A binder for this site on the bacterial Fruiting body developmental protein S faces a mixed surface. Nonpolar side chains, which gain from being shielded from water, lie among acidic and basic ones, which are costly to bury without a partner.

Target sequence: MITAINKNLALEIEVPIACFRQSRAREYAETYPFPPPSTVYGMLLSIVGETNRYKHCGVKLAIAVLSQPQKSTVIRTFRRFKKKDIHDPTNARPDYQELLTDIRFIAWINSQSDKSQTTLSERLEQAFTNPTSIERFGGLCLGESRDLVNSVTVWSESDRSQSLQWLVQDDDGLFTLPYWVDHVGSKGTRWKRYLILEPSKNYLPPESAWTVIQPT

The starting design is a three-helix minibinder of 71 residues: SEQARKNARLFNIIKRLLHQQFEEFKRTRDEEVKDTIEHILNGMYALSKGSDELYNDQQRLLDEHYEILGQ

All structures and binding outcomes here are computed by a model, not measured. Each trial makes a substitution in the baseline, the best design so far.

## Trial 1: N42->V

N42->V is predicted to be binding-neutral. On helix 2, asparagine rests against target R76, while valine also reaches target V74 and F78. Binder D35 meanwhile loses contact with target R146. The wider nonpolar contact brings no net advantage, and N42 stays.

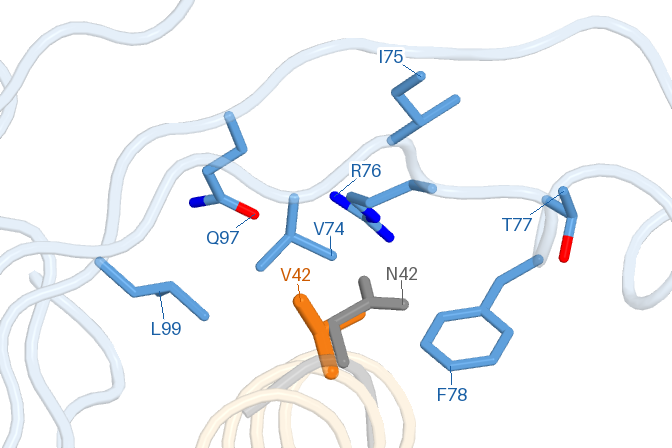
N42->V near target V74, R76 and F78, with the old side chain gray, the new one orange and target residues blue. The close-ups each come from a single predicted structure, whose polar contacts are dashed; only those that persist from model to model count as bonds in the text.

## Trial 2: L10->V

By the model's reckoning, the L10->V variant is a stronger binder than the baseline. Both side chains meet target P16 and D102 from helix 1. Binder L17 gains contact with target P16, although binder K6 loses its salt bridge to D102 and binder R9 nears the like-charged target R104. The shorter side chain may let the helix settle better. V10 enters the baseline.

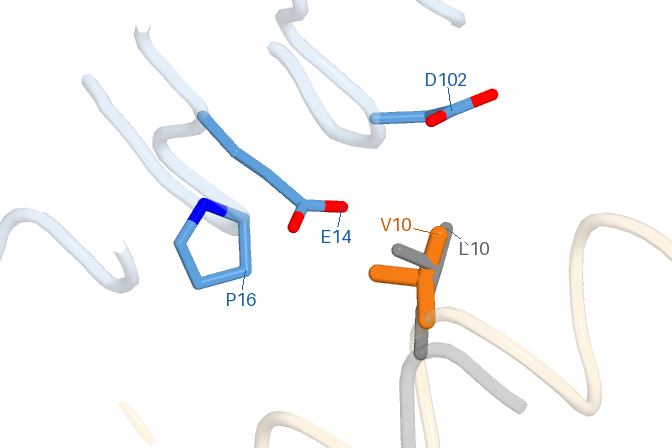
L10->V beside target E14, P16 and D102.

## Trial 3: R9->Y

Under R9->Y, predicted affinity for the target goes down. This helix 1 arginine forms a salt bridge with target E14, where tyrosine offers only a hydrogen bond. Removing the charge should ease repulsion from target R104, but the ion pair is apparently worth more. R9 is retained.

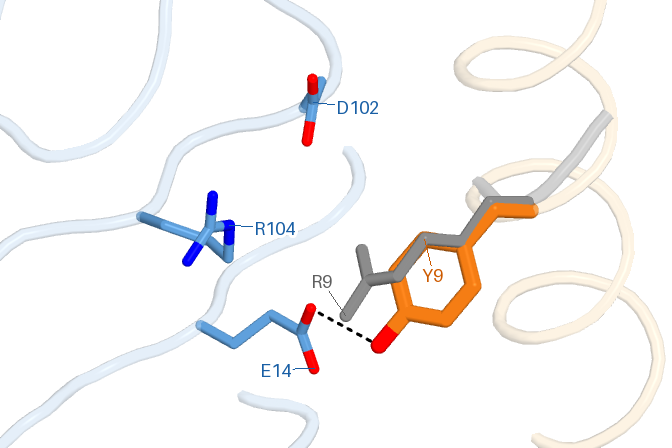
R9->Y with target E14, D102 and R104.

## Trial 4: D63->N

According to the prediction, D63->N makes the binder no better or worse at holding the target. Neither residue makes lasting contact from helix 3, so this charge probably matters little. Binder R9 gains a salt bridge to target D102 without evident benefit. D63 stays.

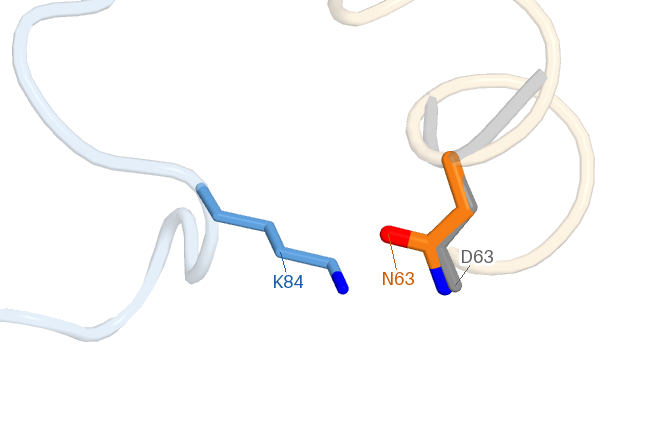
D63->N near target K84, with the old binder laid onto the new pose.

## Trial 5: T36->I

For T36->I, the model expects binding to hold. Both residues lie against target R146 and L148 from helix 2, and binder R9 again pairs with target D102. Their shared beta-branched shape may be all this spot needs. The baseline keeps T36.

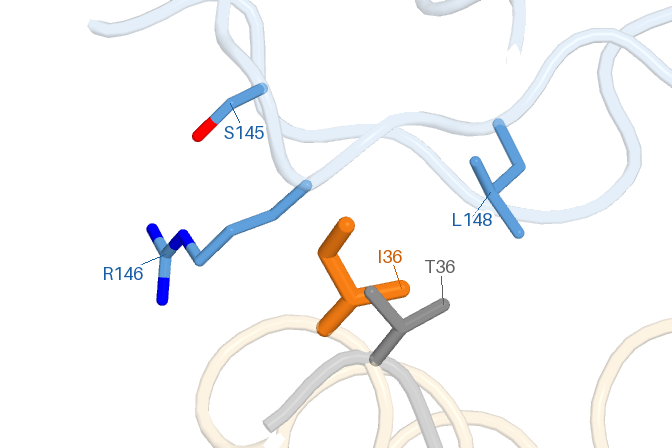
T36->I beside target S145, R146 and L148.

## Trial 6: E38->K

Should E38->K be adopted, the target is expected to be held equally tightly. Either side chain leans on target F78 from helix 2. Tolerance of a charge reversal suggests that the contact uses the methylene groups common to both. E38 remains.

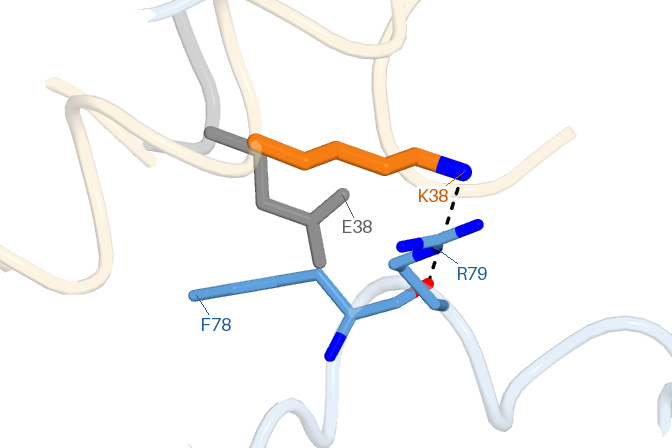
E38->K with target F78 and R79.

## Trial 7: N42->D

N42->D is a predicted gain for binding. In the present baseline asparagine contacts target V74, as does aspartate. Elsewhere, binder R9 pairs with target D102 and binder Y66 meets target I86. Since uncharged valine brought no gain here earlier, attraction to the nearby target R76 is a plausible cause, though no salt bridge to it appears in this trial. D42 is carried forward.

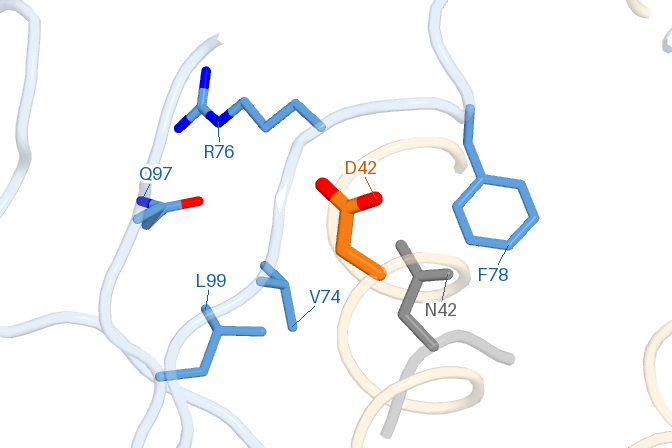
N42->D among target V74, R76 and F78.

## Trial 8: K6->R

The model rates the K6->R variant as good a binder as the baseline. Lysine on helix 1 now only grazes target D102, and arginine does the same, so one peripheral cation seems as useful as another. Binder Y66 loses contact with target D85 at no apparent cost. K6 stays.

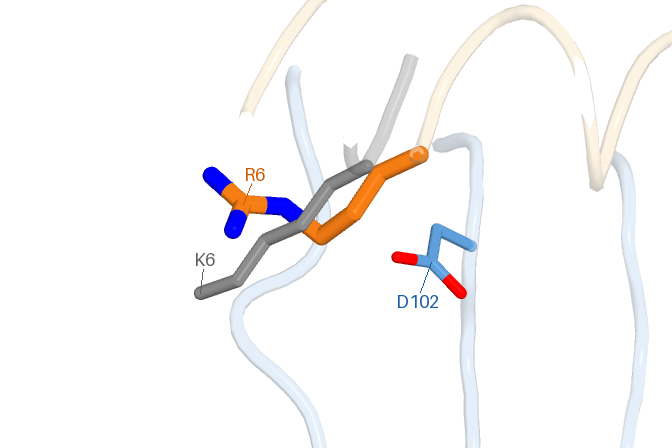
K6->R near target D102.

## Trial 9: A46->L

Under A46->L, computed affinity holds steady. Alanine on helix 2 brushes target S72 and V74, whereas leucine sits firmly against both and reaches target L99. However, binder L41 loses target F78, and binder Y66 loses target D85 and I86. The gains and losses may cancel, and A46 is kept.

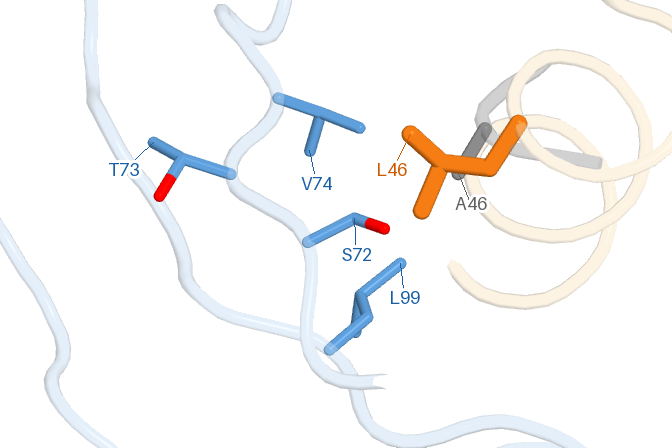
A46->L with target S72, V74 and L99.

## Trial 10: I40->L

According to the prediction, I40->L makes the binder better at holding the target. Both isomers make only glancing contact with target I17 and L148, so their own contacts do not explain the result. Along the same helix 2, binder D35 and D42 gain salt bridges to target R146 and R76 respectively, while binder R9 loses its bridge to target D102. Moving the side chain's branch point may adjust how the helix sits. L40 joins the baseline.

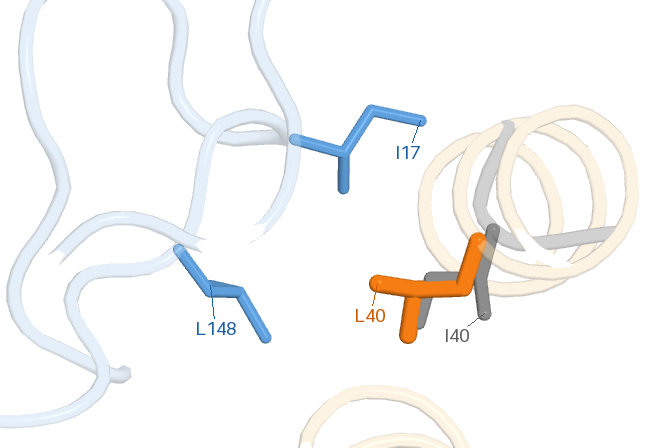
I40->L near target I17 and L148.

## Trial 11: E24->I

For E24->I, the model expects no change in binding. This helix 1 position has no sustained target contact with either residue, which probably explains its tolerance. Binder L41 picks up contact with target F81, to no net effect. E24 remains.

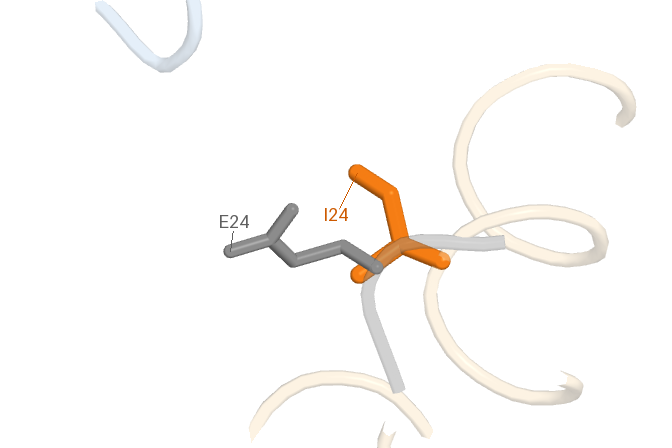
E24->I, with no target residue close enough to be drawn.

## Trial 12: E32->L

With E32->L in place, the target is predicted to be held just as tightly. Glutamate on helix 2 skims target S145, and leucine gives up even that. Binder L69 also parts from target F81. Neither contact appears important, and E32 stays.

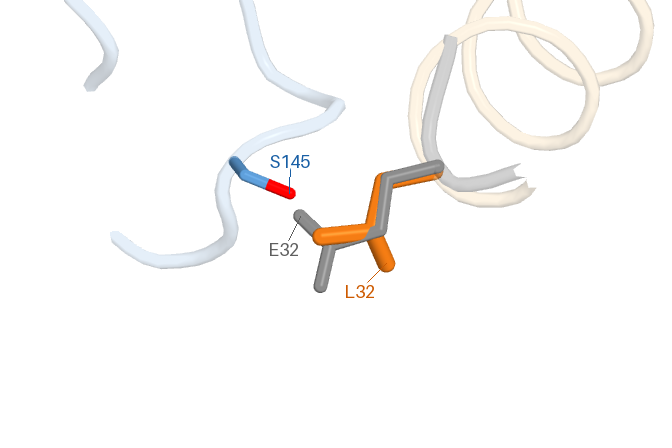
E32->L near target S145.

## Trial 13: Y66->D

Y66->D is binding-neutral in the model. This helix 3 tyrosine touched the target in earlier designs, but it has no persistent contact in the current baseline, and neither does aspartate. There is presumably little left to lose. Binder E38 gains contact with target R79, and the baseline keeps Y66.

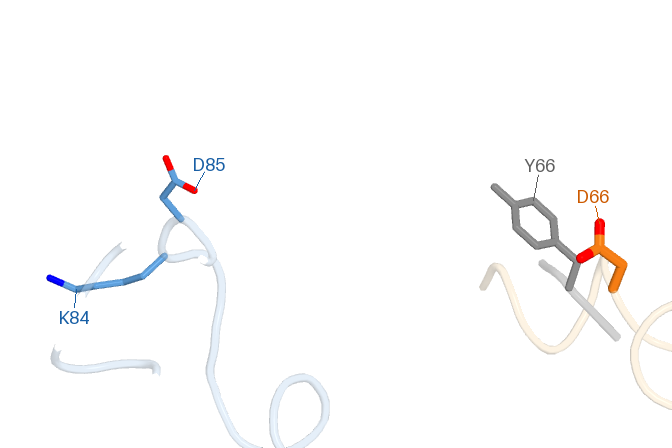
Y66->D with target K84 and D85.

## Trial 14: I14->A

By the model's reckoning, the I14->A variant binds more strongly than the baseline. Isoleucine on helix 1 presses against target P16 and I17, which alanine scarcely reaches. The salt bridge from binder D35 to target R146 also goes, as do contacts from binder D42 and L69 to target V74 and F81 respectively. These losses do not explain the gain, though relief of crowding might. A14 is carried forward.

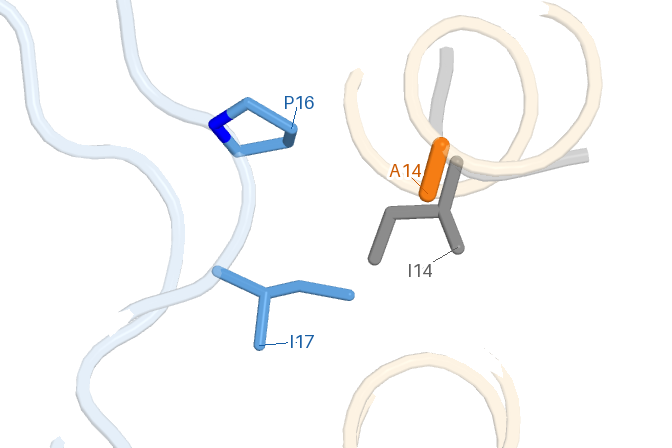
I14->A beside target P16 and I17.

## Trial 15: I13->Y

Under I13->Y, modelled affinity falls. Isoleucine on helix 1 covers target P16 and N150. Tyrosine keeps those contacts and extends to target E14, while binder R9 loses its salt bridge to that glutamate. The ring may disrupt the ion pair, a reading consistent with R9->Y. I13 is retained.

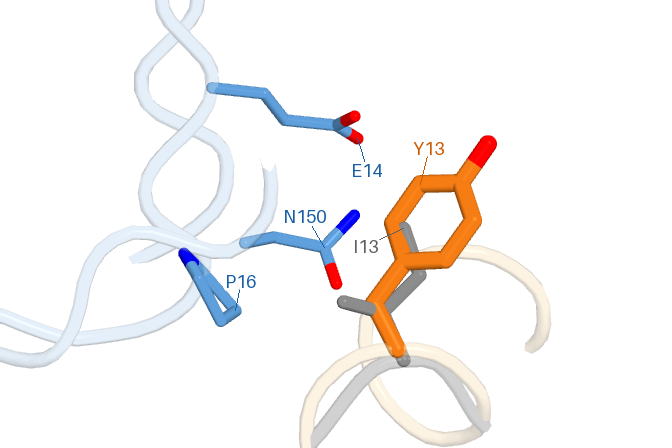
I13->Y among target E14, P16 and N150.

## What the target asks of a binder

The best design overall carries L10->V/I14->A/I40->L/N42->D. It is predicted to bind far better than the start, with a confidently modelled interface.

Final sequence: SEQARKNARVFNIAKRLLHQQFEEFKRTRDEEVKDTIEHLLDGMYALSKGSDELYNDQQRLLDEHYEILGQ

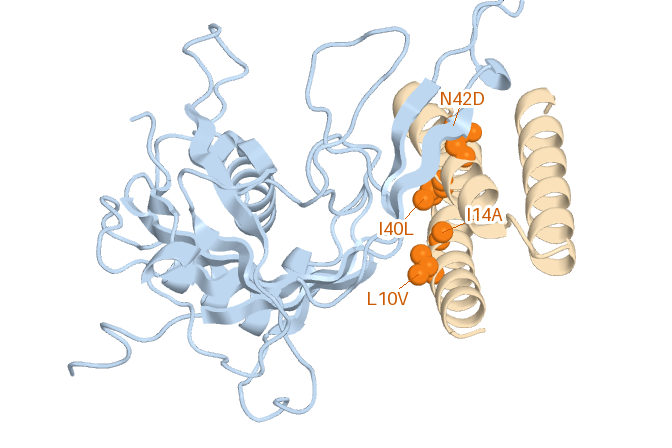
The final complex, with the target pale blue, the binder pale orange and the side chains that differ from the start as orange spheres.

On binder helix 1, the predictions favor compact nonpolar side chains around target P16: valine at 10, isoleucine at 13 and alanine at 14. They also favor arginine at 9, paired with target E14 and D102. Binder L17 lies against target P16 and L148, and binder R16 hydrogen-bonds to target N150, though neither position was varied.

On binder helix 2, they favor leucine at 40 and aspartate at 42, opposite target R76. Threonine or isoleucine serves at 36, and a long side chain of either charge at 38. Binder H39, also untested, hydrogen-bonds to target D147. Helix 3 makes no lasting contact in the final model.

The predictions argue against bulkier residues at binder positions 10, 13 and 14, and against breaking the salt bridge to target E14. Added nonpolar contact, as with valine at 42 or leucine at 46, does not by itself raise predicted affinity.